# Reading the interface of a minibinder against LpoB

The target is penicillin-binding protein activator LpoB from Pseudomonadota: MKTLLAHPVLRLMCLITVLSGCAVTDRVHNRSASPEARWAVLTLENTTTTPMAGARAEAVARALLHTLGVKEVVRPPAPARDALFDPAPAADTEAAIHWARSAGVRYLLTGTVDEWQYKVGVDGEPAVGLALHIIDVDDGSTVWTGVGARTGWGRDSLAAVAQTLIKSLLAPVVR

The starting design is a 70-residue minibinder: EYEKKMKEYEKLFHKVYSILDQKYHKVLVEHLENGGGDPKDNKELREIAKEFFIASKIFKKIYLEIEKLR

Predicted complex (target, then binder):
Amino acid sequence: MKTLLAHPVLRLMCLITVLSGCAVTDRVHNRSASPEARWAVLTLENTTTTPMAGARAEAVARALLHTLGVKEVVRPPAPARDALFDPAPAADTEAAIHWARSAGVRYLLTGTVDEWQYKVGVDGEPAVGLALHIIDVDDGSTVWTGVGARTGWGRDSLAAVAQTLIKSLLAPVVR
Amino acid sequence: EYEKKMKEYEKLFHKVYSILDQKYHKVLVEHLENGGGDPKDNKELREIAKEFFIASKIFKKIYLEIEKLR
């Protein structure tokens, strides 16, 4: 058996795999969504056991839209009790579209958080999994879907992993 | 016993990491909203990342001590 240290290509490949986080992404996309249009971001549906994961993902996504060049991101009105609880699931999407039309919003960013945790174990690795959808408010159609998961190093924050994942999903479509 | 200590470990782990993650999240969102560049260039984010590093070393040692009871 050859040692990995004796083969330069194998050493480089081992180094690359150690330095990279584990991420899986998939996108279905009909057209781009212009950063010149007015956007809104809904709180993502939290399907995890981690409290507030949907709101945390929403805040990162909204901030990332600004860095991706979206000129105007408006916030939907808060329900009376949502500050203490995760928002209701997808049933609120039609109400959000109705509001978005009245507010002149062209694109809604919505989705789900399916993983948002530090895995308990020797390394304590952060893991984020989410699905994002962009809805064109004019006709109610979904113009883009991005699904992804990312695991960071055991010393990374969940927020940093989420920022990297959401940026990688959204950057190709926001143009 | 192992099971009792592991449950106490998980509770403490999640409490500490939740606090650190909330700190990082707040500063990250502010950084991005202000048109900031790469988060690695933000000093405050780097300082919080050092807290994560310290916490990860401490919790790794504790985890390994509990695993000896199994």

The site on LpoB includes a helical surface bearing R56, A59, V60, A63, L64 and residues from L158 to Q163. Beside it lie Y118, on a strand, and the loops around V120 and R155. The binder's first helix runs from the V120 loop past Y118 to the helical surface, while its second mainly meets the loops.

Every structure and binding outcome here is computed, not measured. Substitutions are always in the binder, and each variant is built from and compared with the best design so far, the incumbent.

## 1. Y63→H

Q: Binder Y63, in helix 2, rests against target G121 and V122. What does the smaller ring of Y63→H do?

A: Predicted binding is unchanged, and the starting design stays. H63 keeps target G121 but lets go of V122, while binder D21 loses its hydrogen bonds to the target backbone. The full tyrosine ring appears dispensable.

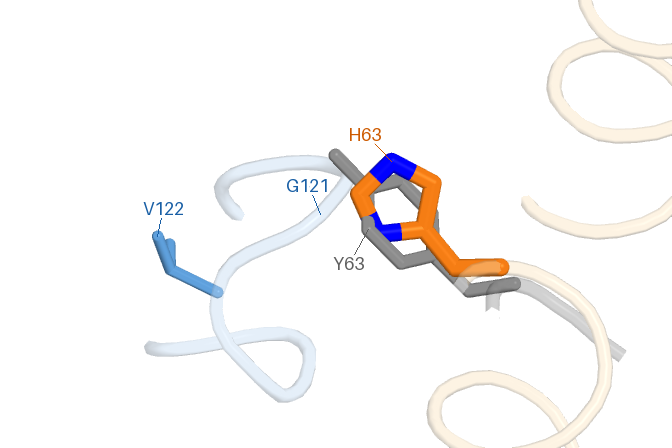
Y63→H beside target G121 and V122, with the old side chain gray, the new one orange and target residues blue. In every panel, a dashed line is a polar contact in that particular model; the text follows the consensus of the predictions, so the two can differ.

## 2. D21→G and Y24→M

Q: In helix 1, binder D21 forms a salt bridge with target R56 and hydrogen bonds to Y118 and the backbone of L158 and A159. Binder Y24 lies against target S157 and A160. How do D21→G and Y24→M fare together?

A: The variant is predicted to bind far worse and is dropped. It has no reliable modelled placement on the target. Glycine removes the carboxylate and may loosen the helix, though the pair does not separate this from the loss of tyrosine.

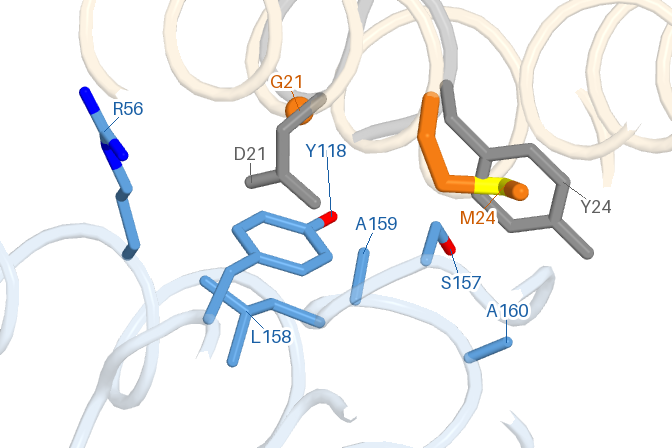
D21→G and Y24→M laid onto the incumbent's pose, near target R56, Y118, S157 and A160.

## 3. L32→S

Q: Binder L32, late in helix 1, sits against target A63 and L64. What follows from L32→S?

A: Predicted binding is greatly reduced, so leucine stays. The bound arrangement becomes uncertain. A small, polar serine probably cannot cover this nonpolar patch as leucine does.

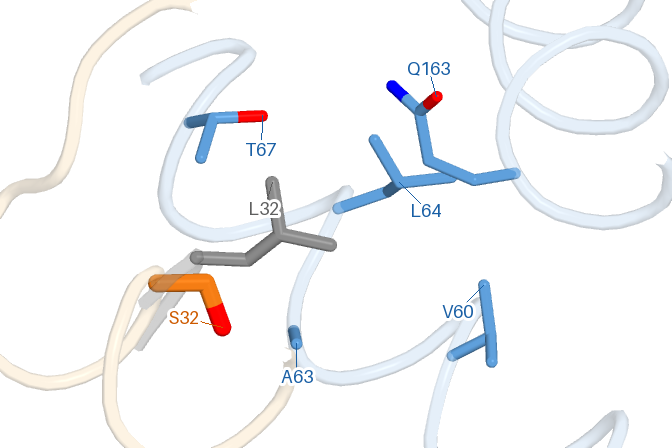
L32→S laid onto the incumbent's pose, among target V60, A63, L64, T67 and Q163.

## 4. F13→W

Q: Binder F13, in helix 1, touches target Y118, V120 and G124. What happens when F13→W enlarges its ring?

A: The substitution is expected to reduce affinity and is not kept. W13 still meets target Y118 and G124, but it loses target V120, as do binder Y9 and H14. The indole may shift how this end of the helix meets the loop.

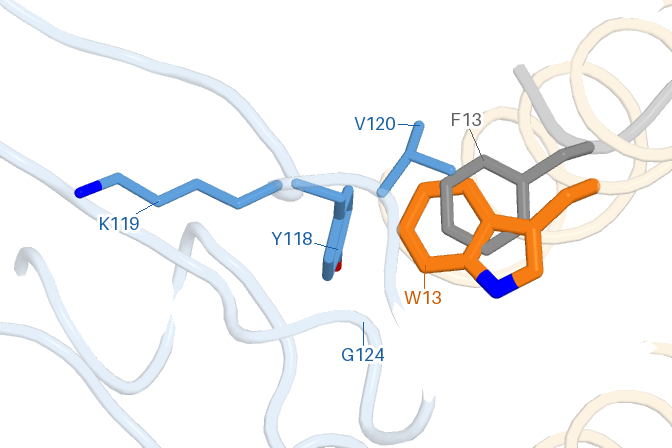
F13→W with target Y118, K119, V120 and G124.

## 5. D21→A

Q: Binder D21 links target R56, Y118 and the backbone at L158 and A159. What does D21→A, with its helix-friendly methyl group, do alone?

A: Predicted binding falls sharply, and aspartate stays. The variant cannot be placed on LpoB with any certainty. Since alanine suits a helix, the likely cause is the missing charge and hydrogen bonds, which would also fit the glycine variant.

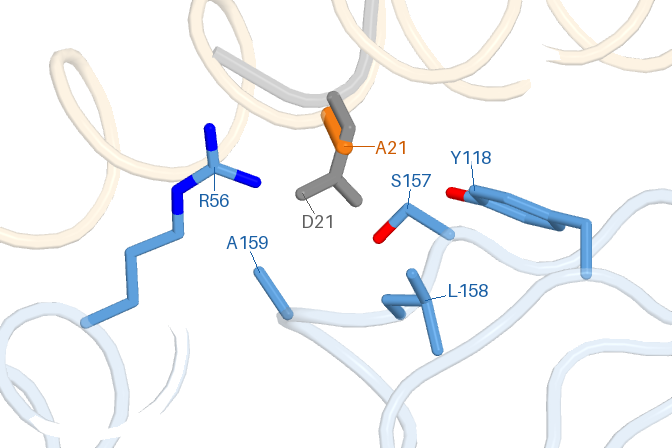
D21→A laid onto the incumbent's pose, near target R56, Y118, L158 and A159.

## 6. S56→H

Q: Binder S56, in helix 2, only grazes target G154 and R155. How does S56→H compare?

A: Predicted binding is improved, and this variant becomes the incumbent. H56 lies against target D123 and G154 and hydrogen bonds to the D123 backbone. Its longer side chain seems to fill space between the two loops that serine leaves open.

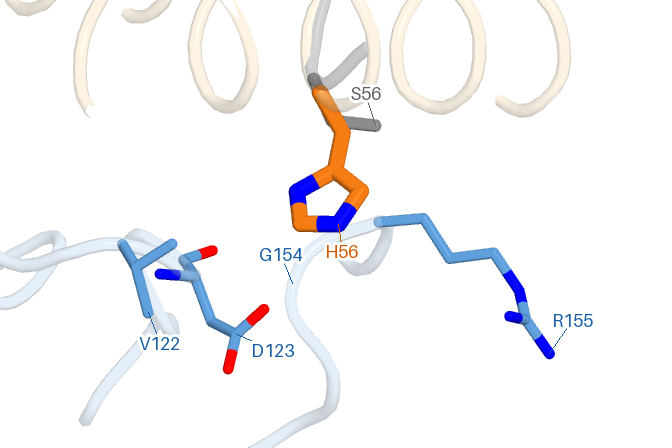
S56→H with target V122, D123, G154 and R155.

## 7. F53→E and H56→F

Q: In helix 2, binder F53 leans on target R155, while binder H56 spans target D123 and G154. What comes of F53→E with H56→F?

A: Expected affinity is about the same, so neither is adopted. E53 forms a salt bridge with target R155. F56 gives up the backbone hydrogen bond but touches target D123, G154 and R155. Filling the space may be what counts at binder position 56, or the salt bridge may offset a loss there.

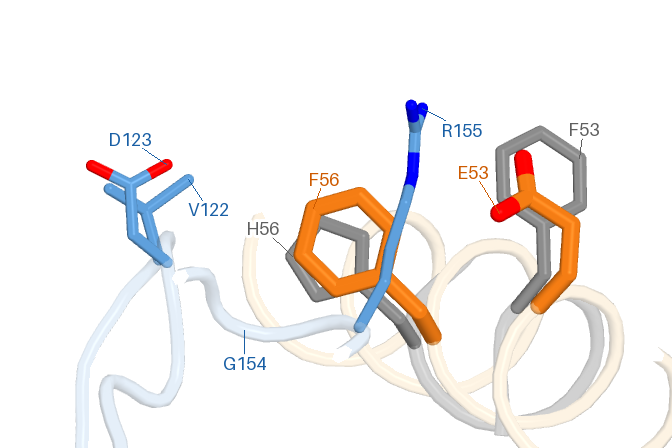
F53→E and H56→F with target V122, D123, G154 and R155.

## 8. F13→M and Y24→N

Q: Binder F13 now contacts target Y118 and G124, and binder Y24 covers target S157 and A160. What if F13→M and Y24→N replace both rings?

A: Predicted binding is unchanged, and the incumbent stands. M13 meets target Y118 and V120, while N24 trades packing for a hydrogen bond to target S157. Neither ring looks essential in this combination, although opposing effects could be cancelling.

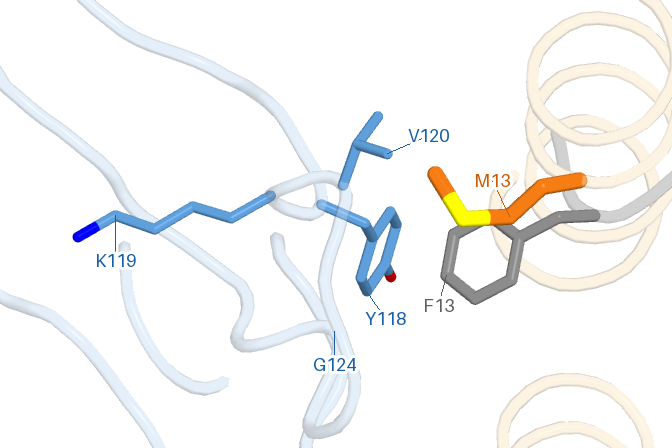
F13→M with target Y118, K119, V120 and G124.

## 9. H25→E and F53→Q

Q: Binder H25, in helix 1, touches target R56 and A159 and hydrogen bonds to the R56 backbone. Binder F53 rests on target R155. Where do H25→E and F53→Q lead?

A: The pair is expected to enhance affinity, and both are carried forward. E25 keeps the packing and replaces the backbone hydrogen bond with a salt bridge to target R56. Q53 still touches target R155. The new charge pairing is a plausible reason, but neither substitution is tested alone.

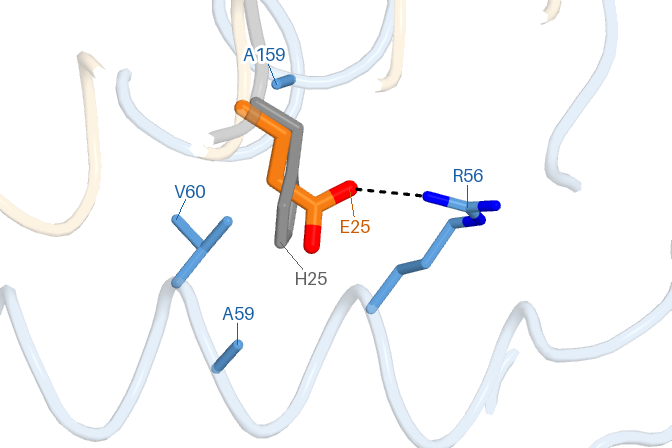
H25→E with target R56, A59, V60 and A159.

## 10. Y63→W

Q: Binder Y63 still lies on target G121 and V122. What does the larger ring of Y63→W do?

A: The variant is predicted to bind about as well, so tyrosine remains. W63 additionally reaches target V120. With histidine also neutral, this position seems indifferent to ring size.

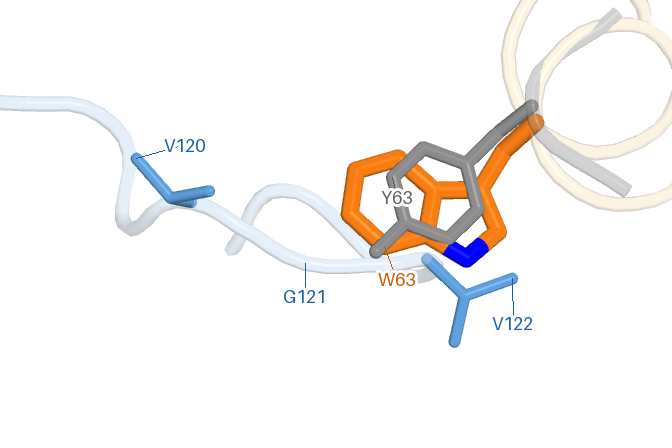
Y63→W with target V120, G121 and V122.

## 11. F52→Y

Q: Binder F52, in helix 2, contacts target S157. What is the effect of adding a hydroxyl through F52→Y?

A: This variant is predicted to bind better and takes over as the incumbent. Y52 touches the same serine and shows no new hydrogen bond to the target. Elsewhere, binder D21 regains its salt bridge with target R56, absent from the previous incumbent. A subtle repositioning is possible, but the local contacts do not explain the gain.

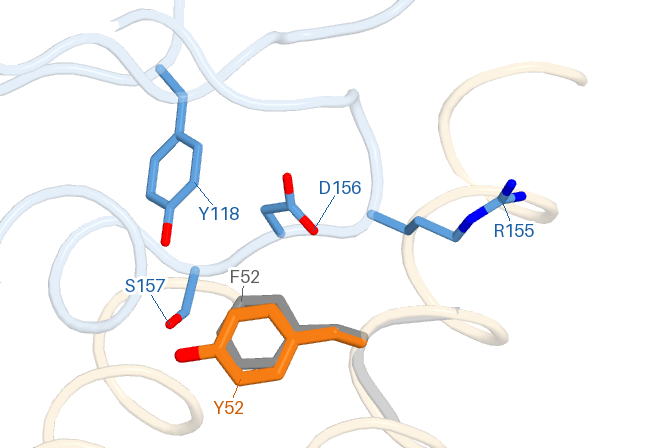
F52→Y with target Y118, R155, D156 and S157.

## 12. F13→R

Q: Binder F13 now rests only on target Y118. How does the positive charge of F13→R fare?

A: Predicted binding is unchanged, and phenylalanine is retained. R13 merely brushes target Y118, K119, V120 and G124, and binder H56 loses some of its loop contacts. Close packing from position 13 is apparently not required.

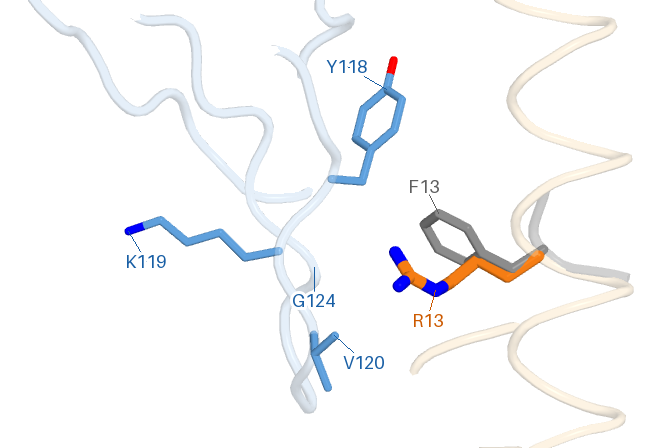
F13→R with target Y118, K119, V120 and G124.

## 13. Y17→E

Q: One helical turn along, binder Y17 also lies against target Y118. What does Y17→E bring?

A: A large drop in affinity is predicted, and the variant is set aside. E17 still touches target Y118, but a carboxylate is probably a poor replacement for a broad ring against that tyrosine. Distant contacts shift too, including loss of the salt bridge from binder K60 to target D123.

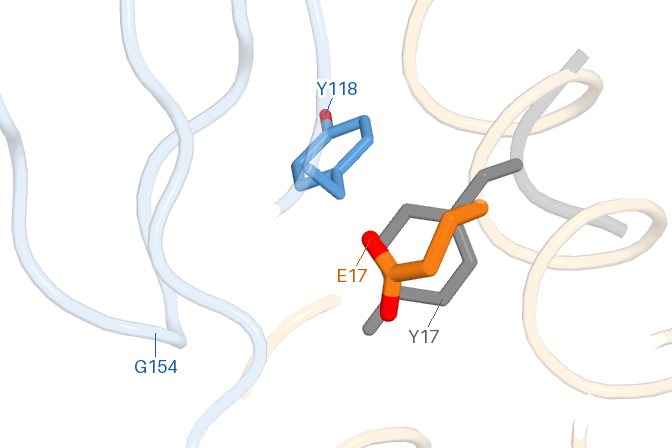
Y17→E with target Y118 and G154.

## 14. E25→D and L28→F

Q: Binder E25 pairs with target R56 and touches A159. Binder L28, also in helix 1, meets target A159 and Q163. What happens with E25→D and L28→F?

A: Predicted binding is much reduced, so neither is kept. D25 retains the salt bridge but loses its packing against target R56 and A159, while F28 meets the same partners as leucine. The acid may be too short, the ring too bulky, or both.

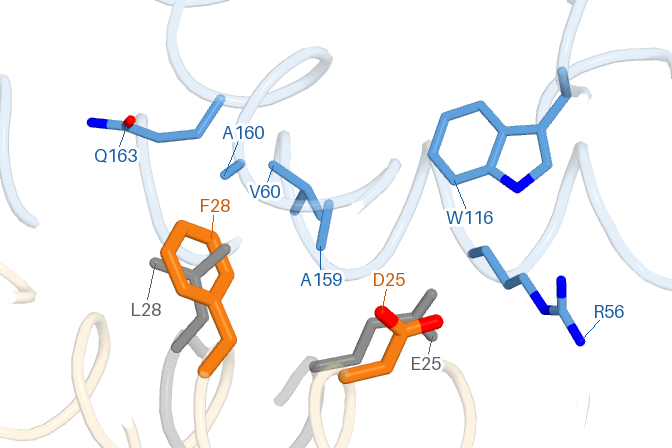
E25→D and L28→F with target R56, V60, W116, A159 and Q163.

## 15. F13→L

Q: With binder F13 against target Y118, what does the branched, nonpolar side chain of F13→L do?

A: It is expected to reduce affinity, and the incumbent holds. L13 touches target R155 instead of Y118. Binder D21 loses its salt bridge, and binder H56 its hydrogen bond to the target G154 backbone. These indirect changes may matter most, since arginine also loosens the contact with target Y118 at no predicted cost.

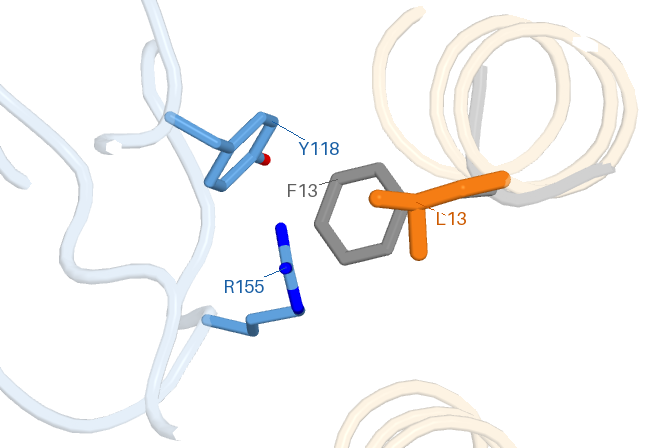
F13→L with target Y118 and R155.

## 16. Y9→A

Q: Binder Y9, early in helix 1, makes only glancing contact with target G121. What results from Y9→A?

A: The variant is predicted to bind worse, so tyrosine stays. A9 makes no consistent contact with the target. The contacts offer little explanation, though the ring might help support the binder's own shape.

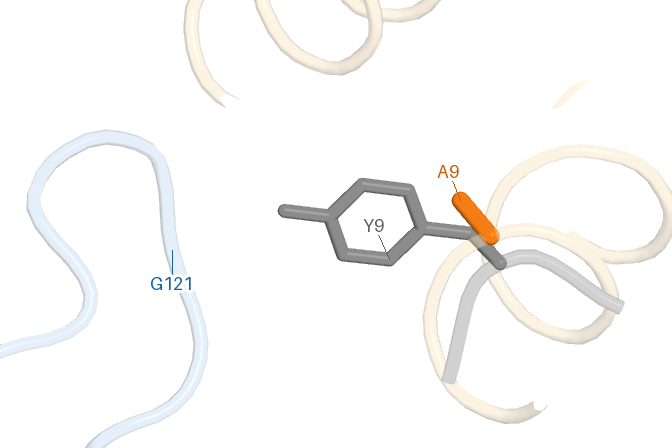
Y9→A with target G121.

## What LpoB wants from a binder

The best design is variant 11, which carries H25→E, F52→Y, F53→Q and S56→H and is predicted to bind far better than the start, with a confidently modelled interface.

Its sequence is: EYEKKMKEYEKLFHKVYSILDQKYEKVLVEHLENGGGDPKDNKELREIAKEYQIAHKIFKKIYLEIEKLR

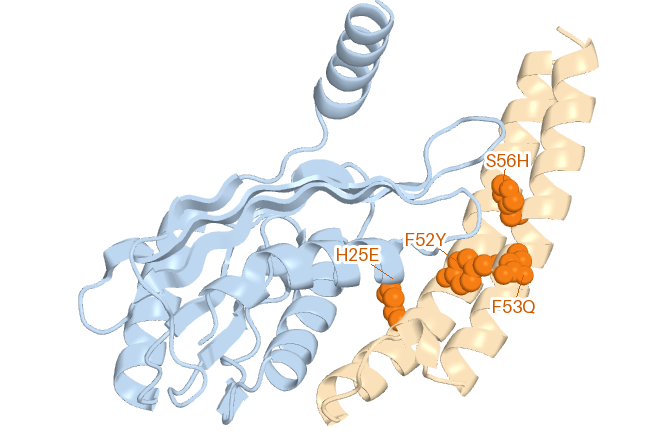
The whole final complex, with the target pale blue, the binder pale orange and the side chains that differ from the start as orange spheres.

On helix 1, the predictions favor acids flanked by aromatic and nonpolar side chains. Binder D21 engages target R56 and Y118, and binder E25 both pairs with and lies against that same arginine. On one side, binder Y17 sets a ring against target Y118. On the other, binder L28 meets target A159 and Q163, and binder L32 covers target A63 and L64.

On helix 2, they favor tyrosine at 52 beside target S157, and a ring such as histidine at 56 between target D123 and G154. Glutamine at binder position 53 is compatible with target R155, though its contribution cannot be separated from that of binder E25. Binder position 63 accepts smaller and larger rings alike.

The predictions argue against removing the binder's carboxylate at 21, placing an acid at 17 or a small polar residue at 32, and combining a shorter acid at 25 with a bulkier residue at 28. They also favor keeping binder Y9, despite its light contact, and avoiding tryptophan or leucine at 13, where neither size nor hydrophobicity alone accounts for the outcomes.